Side-chain changes in a nanobody against an alphaproteobacterial peptidase

The nanobody covers a surface of short strands and neighbouring loops, where acidic and hydrophobic side chains lie close together. It belongs to a peptidase S24/S26A/S26B/S26C domain-containing protein from Alphaproteobacteria. All structures and outcomes here are computed, and none comes from an experiment.

Target: MNMTIINLGQITAGFPSPAADHEHNRLDLLQKLVKKPASTFVFEVQGVSMIQAGIMPGAWLVVDRSITPRNGHTVVAVVNSEFTVKRFGYQDGHPALFSANKKYAPILFKEFDELEIWGVATYCINPLV

Starting nanobody: QVQLVESGGGLVQPGGSLRLSCAASGFTIDFKILSWVRQAPGEGFEWVSSISYSSSTRDGDSAKGRFTTSRDDAKNTLYLQMSNLQPEDTGVYYCATGGRKLLFSGRASWGQGTQVTVSS

Numbering runs sequentially along each chain, without an antibody scheme. Every substitution is in the binder, and each trial is compared with the reference, the best design up to that point.

Trial 1. F31L+Y53E+L102V ranks worse. In the reference, F31 in CDR1 rests against target P69, F88 and I117, Y53 in CDR2 meets target H94, P95, F109 and E111, and L102 in CDR3 lies on target E114. The variant has no reliable pose. Smaller hydrophobic side chains and a new carboxylate near E111 are both plausible costs, but cannot be separated.

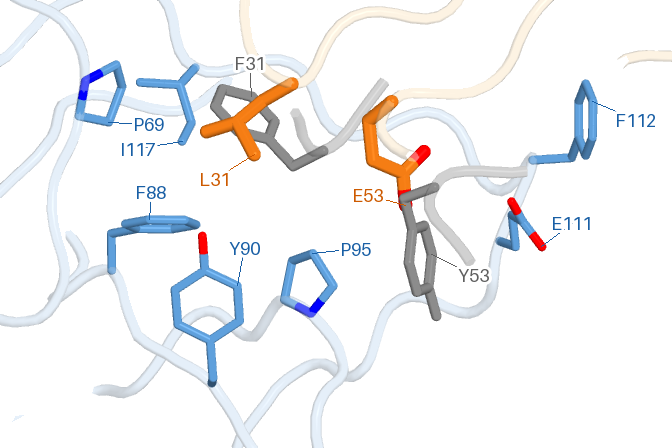
F31L and Y53E near target P69, F88, P95, E111 and I117, with old side chains gray, new ones orange and target residues blue. The close-ups each come from a single predicted structure, whose polar contacts are dashed; the description keeps to bonds found in a majority of the models.

Trial 2. T57V leaves the ranking about level. This CDR2 position only grazes target F112 with either side chain, so trading a hydroxyl for a methyl seems to matter little. The reference keeps T57.

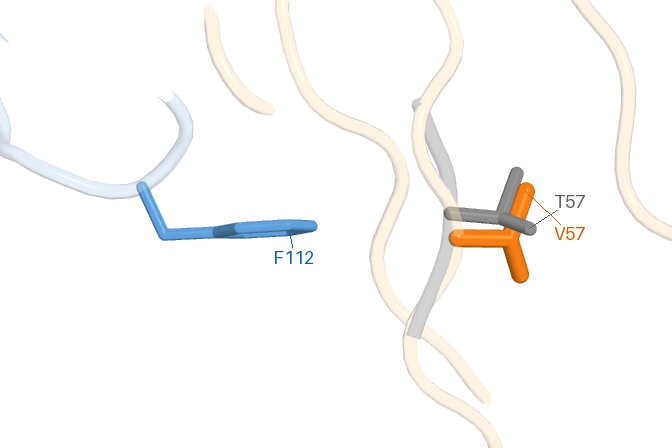
T57V beside target F112.

Trial 3. With R58L+R107D, the design ranks worse. R58 in CDR2 lies against target F112, and R107 in CDR3 forms a salt bridge with target E116. No dependable pose emerges without them. Aspartate could be repelled by this acidic surface, though losing the arginine beside the F112 ring may also count.

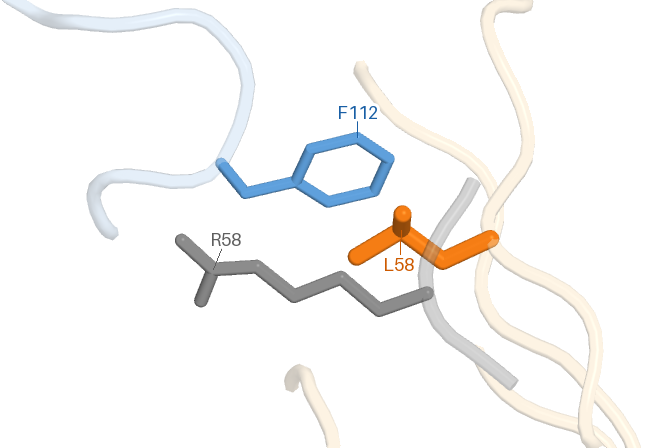
R58L beside target F112.

Trial 4. Y53S+S56K ranks about the same. Serine gives up the tyrosine's hydrogen bonds to target H94 and the F109 backbone, and just brushes P95. Lysine at 56 lies along target E111 and F112 but lacks the old hydrogen bond to E111. These CDR2 contacts appear dispensable, unless the lysine compensates. Neither substitution is kept.

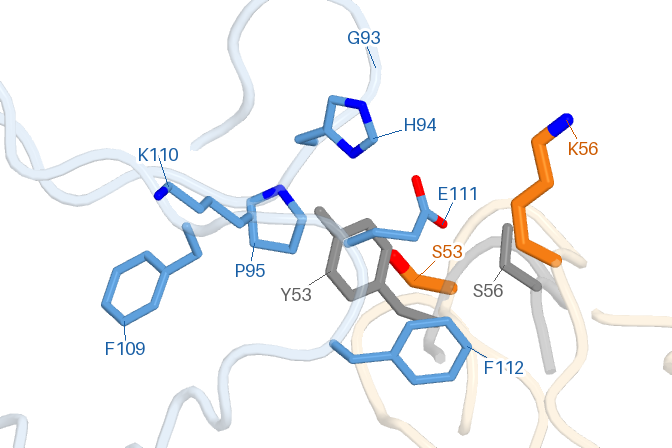
Y53S and S56K near target H94, P95, F109, E111 and F112.

Trial 5. Y53R+S54A+S56G also makes no real difference to the ranking. R53 keeps contact with target P95 and hydrogen-bonds to the backbone of K110, E111 and D113. A54 touches target E111 without the serine's hydrogen bond, while G56 bonds to E111 through its backbone. One polar network seems to replace another, and the starting design remains the reference.

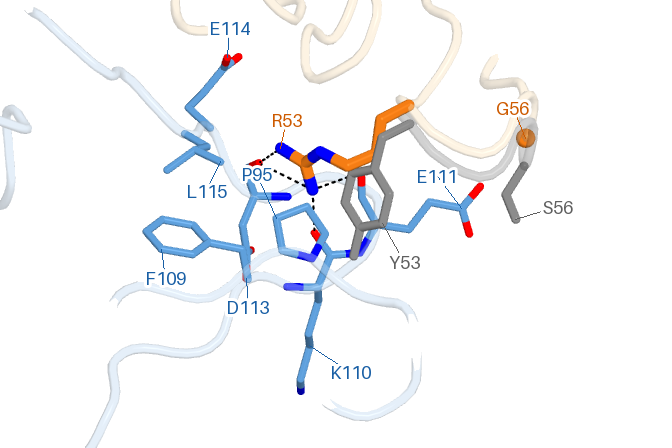
Y53R and S56G near target P95, K110, E111 and D113.

Trial 6. S50W+Y53Q ranks worse. S50 in CDR2 only skims target F112, Y53 reaches H94, P95, F109 and E111, and the variant cannot be placed with confidence. Since position 53 has already accepted serine and arginine, crowding by the tryptophan is the likelier cause, although it is not tested alone.

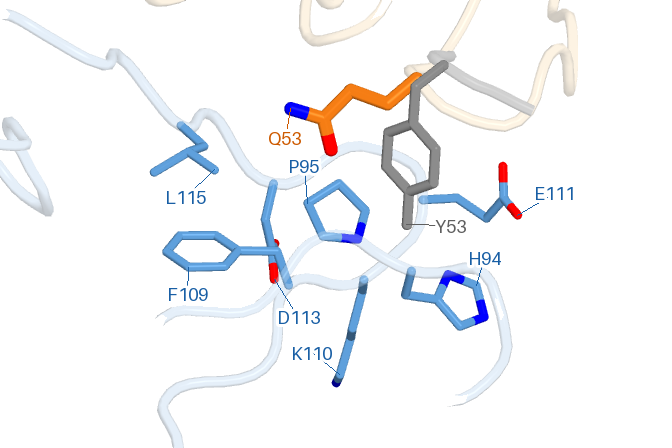
Y53Q near target H94, P95, F109 and E111, with the variant laid onto the earlier design's pose.

Trial 7. I33N+R107F ranks better and becomes the reference. In CDR1, isoleucine's packing on target F112, D113 and E114 gives way to an asparagine hydrogen bond with the D113 backbone. F107 gives up the salt bridge to target E116 and settles on V78, S81 and F83, a largely nonpolar patch suited to a ring. Binder F27 and T28 also gain contact with target R65, and D30 hydrogen-bonds to T68, while some packing on T68 and E111 disappears. The gain belongs to the pair.

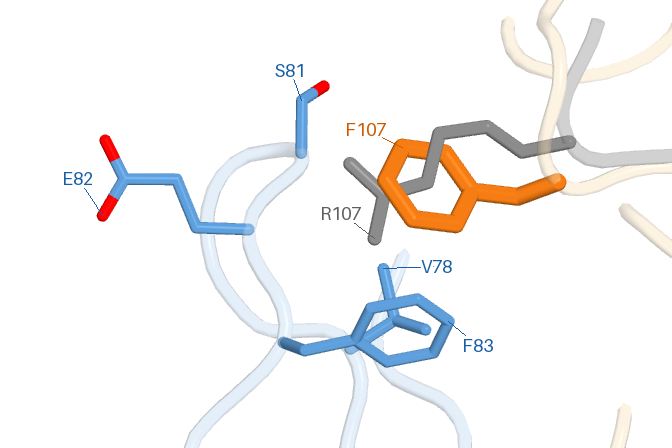
R107F near target V78, S81, E82 and F83, with the old binder laid onto the new pose.

Trial 8. L102Y, on its own, ranks better and is carried forward. Leucine touches only target E114, whereas tyrosine spans V78, E114 and E116 and hydrogen-bonds to E116. A ring with a polar tip plausibly suits this border between nonpolar and acidic surface. Binder Q1 also gains a backbone hydrogen bond with target A38.

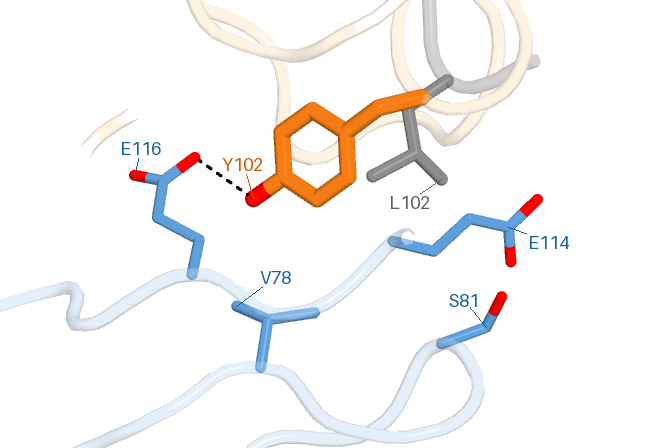
L102Y among target V78, S81, E114 and E116.

Trial 9. F31M+Y102K ranks far worse. Methionine meets the same target residues as the phenylalanine: P69, F88, P95, F109 and I117. Lysine retains only E114, losing V78 and the bond to E116, and binder D30 loses its bond to target T68. The contacts point mainly to position 102, where positive charge seems a poor replacement for the ring, but methionine may contribute.

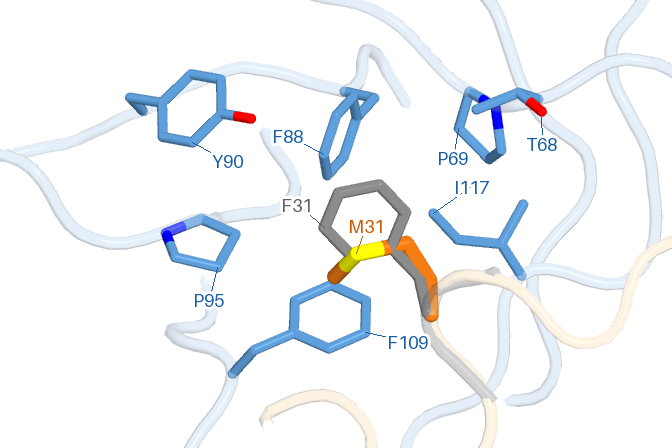
F31M among target P69, F88, P95, F109 and I117.

Trial 10. The ranking is far worse for S56Y+R58K+S109F. In the reference, S56 and R58 both lie against target F112, and binder S109 in CDR3 sits at the fringe of target R65. The variant yields no trustworthy pose. Two new rings may be hard to accommodate, or lysine may fit F112 less well than arginine's flat guanidinium group.

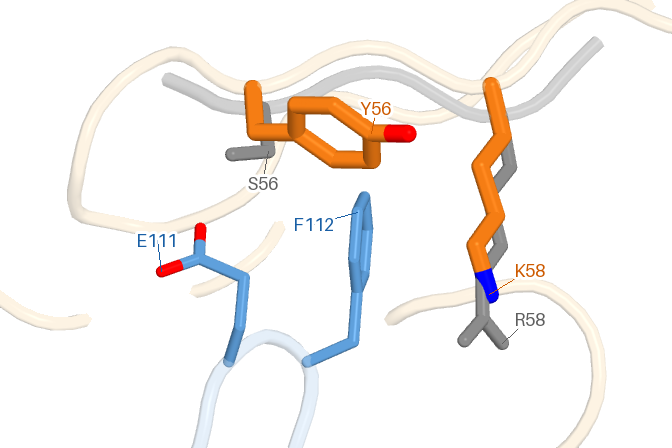
S56Y and R58K beside target E111 and F112.

Trial 11. N33Y+I51S+F107H ranks far worse. Y33 trades the bond to the target D113 backbone for packing on D113, E114 and L115 and a backbone bond to E116. S51 in CDR2 loses a marginal contact with target F112, and H107 no longer holds the patch around V78 and F83. The pose shifts, bringing binder F31 and K32 new contacts around target I117 and W118. These apparently fail to offset what is lost.

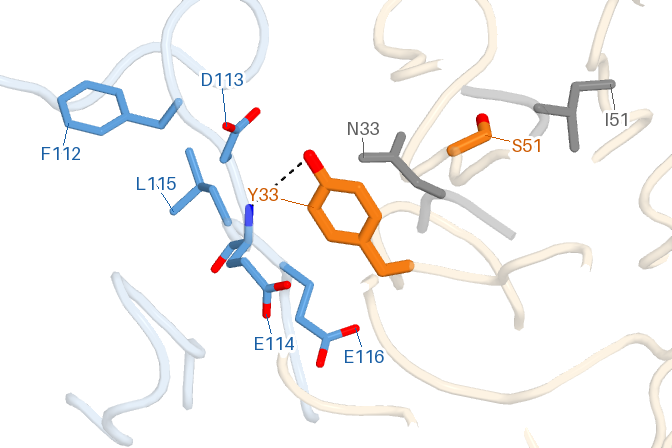
N33Y and I51S near target F112, D113, E114, L115 and E116.

Trial 12. F27N+S52F+Y53S comes out far worse. F27 in CDR1 lies on target R65, S52 hydrogen-bonds to E111 beside F112, and Y53 touches F109. The variant's placement is too uncertain to read new contacts. Y53S was tolerated in trial 4, on an earlier reference, so suspicion falls more on removing the ring at 27 or putting one in place of the small donor at 52.

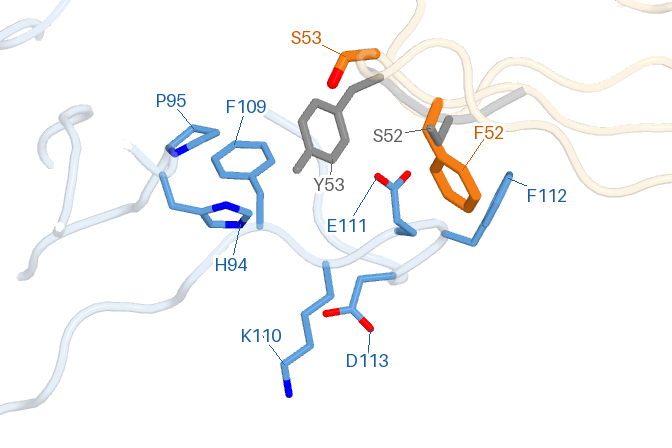
S52F and Y53S near target F109, E111 and F112, with the variant laid onto the earlier design's pose.

Trial 13. G26Y+S50T+S56G ranks better, and all three substitutions enter the reference. In CDR1, tyrosine turns glycine's glancing contacts into packing on target A38 and S39. T50 touches target F112 as serine did, and G56 exchanges contact with F112 for a backbone bond to E111. Binder V2 moves from target F41 to R65, and S52 regains packing on E111. The added coverage at 26 is a plausible source of the gain, but is not isolated.

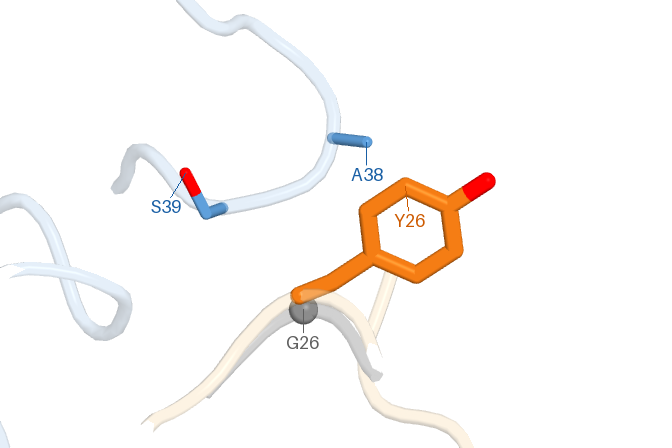
G26Y beside target A38 and S39.

Trial 14. T57Y+K101Y+Y102N ranks worse. Position 57 still hardly meets target F112. In CDR3, Y101 leaves the lysine's place on target E114 and only grazes S81, while N102 loses the tyrosine's packing on V78 and E116 and its bonds to E114 and E116. Binder G56 loses its bond to target E111, and F31 gains a backbone bond with I117. The thinner CDR3 contact probably explains the decline.

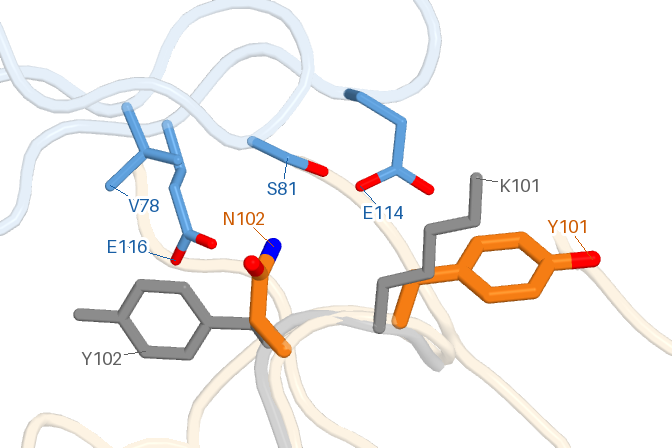
K101Y and Y102N near target V78, S81, E114 and E116, with the old binder laid onto the new pose.

Trial 15. Y26Q+K32Y+R58K ranks far worse. Glutamine largely lets go of target A38 and S39. In CDR1, Y32 replaces a lysine sitting near the like-charged target R65, hydrogen-bonds to that arginine, and keeps the contacts with E116 and the I117 backbone. K58 still touches target F112, while binder D30 loses its bond to T68. Position 32 looks improved, so the contacts do not readily explain so large a drop.

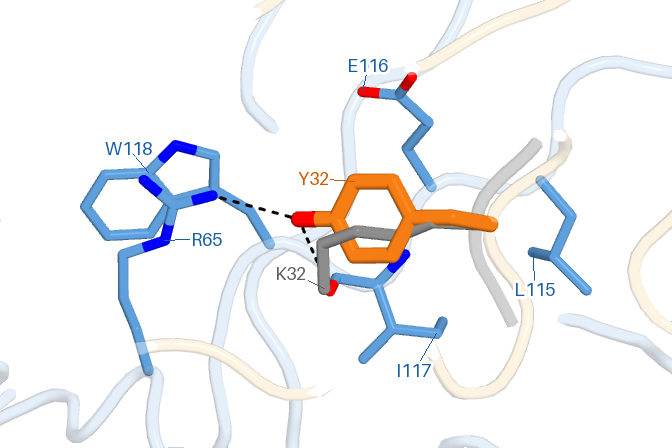
K32Y near target R65, E116 and I117.

Trial 16. With T28S+G99P, the result ranks worse. Serine in CDR1 keeps the backbone bond with target R65 but loses threonine's packing on S66. Position 99 in CDR3 stays peripheral, brushing target F112 and D113 instead of E114. Binder Y102 swaps its bond to target E116 for one to the E114 backbone, and G56 loses its bond to E111. Proline may constrain CDR3 unfavorably, though the missing methyl at 28 could also matter.

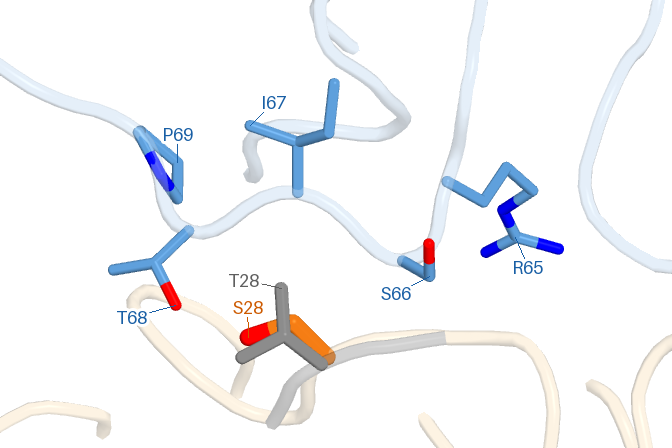
T28S beside target R65, S66 and T68.

The best design overall is the reference from trial 13, carrying G26Y+I33N+S50T+S56G+L102Y+R107F. It ranks far better than the start, and its interface is confidently predicted.

Final nanobody: QVQLVESGGGLVQPGGSLRLSCAASYFTIDFKNLSWVRQAPGEGFEWVSTISYSSGTRDGDSAKGRFTTSRDDAKNTLYLQMSNLQPEDTGVYYCATGGRKYLFSGFASWGQGTQVTVSS

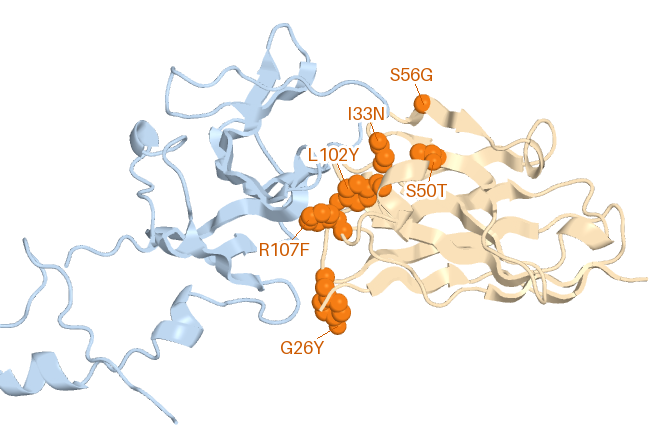
The final complex, with the target pale blue, the binder pale orange and side chains that differ from the start as orange spheres.

The predictions favor aromatic side chains on this target's nonpolar patches. The clearest case is binder Y102, the only gain traced to a single substitution, which covers target V78 and hydrogen-bonds to E116. With less direct support, they favor F107 on target V78 and F83, F31 on P69, F88 and I117, Y26 on A38 and S39, and F27 against R65.

Along the acidic loop from target E111 to E114, the favored design uses compact polar residues and backbone bonds: N33 to the D113 backbone, and S52, S54 and G56 to E111. T50 and R58 flank target F112, K101 lies on E114, and T28 and D30 hold the loop from R65 to T68. Binder positions 53 and 57 appear more forgiving.

The predictions disfavor replacing the rings at 26, 31, 102 and 107, adding large rings at 33, 50, 52 or 56, introducing carboxylates near the target's glutamates, replacing R58, and placing proline at 99. Each of these warnings comes from combined substitutions, so none is established for a single position.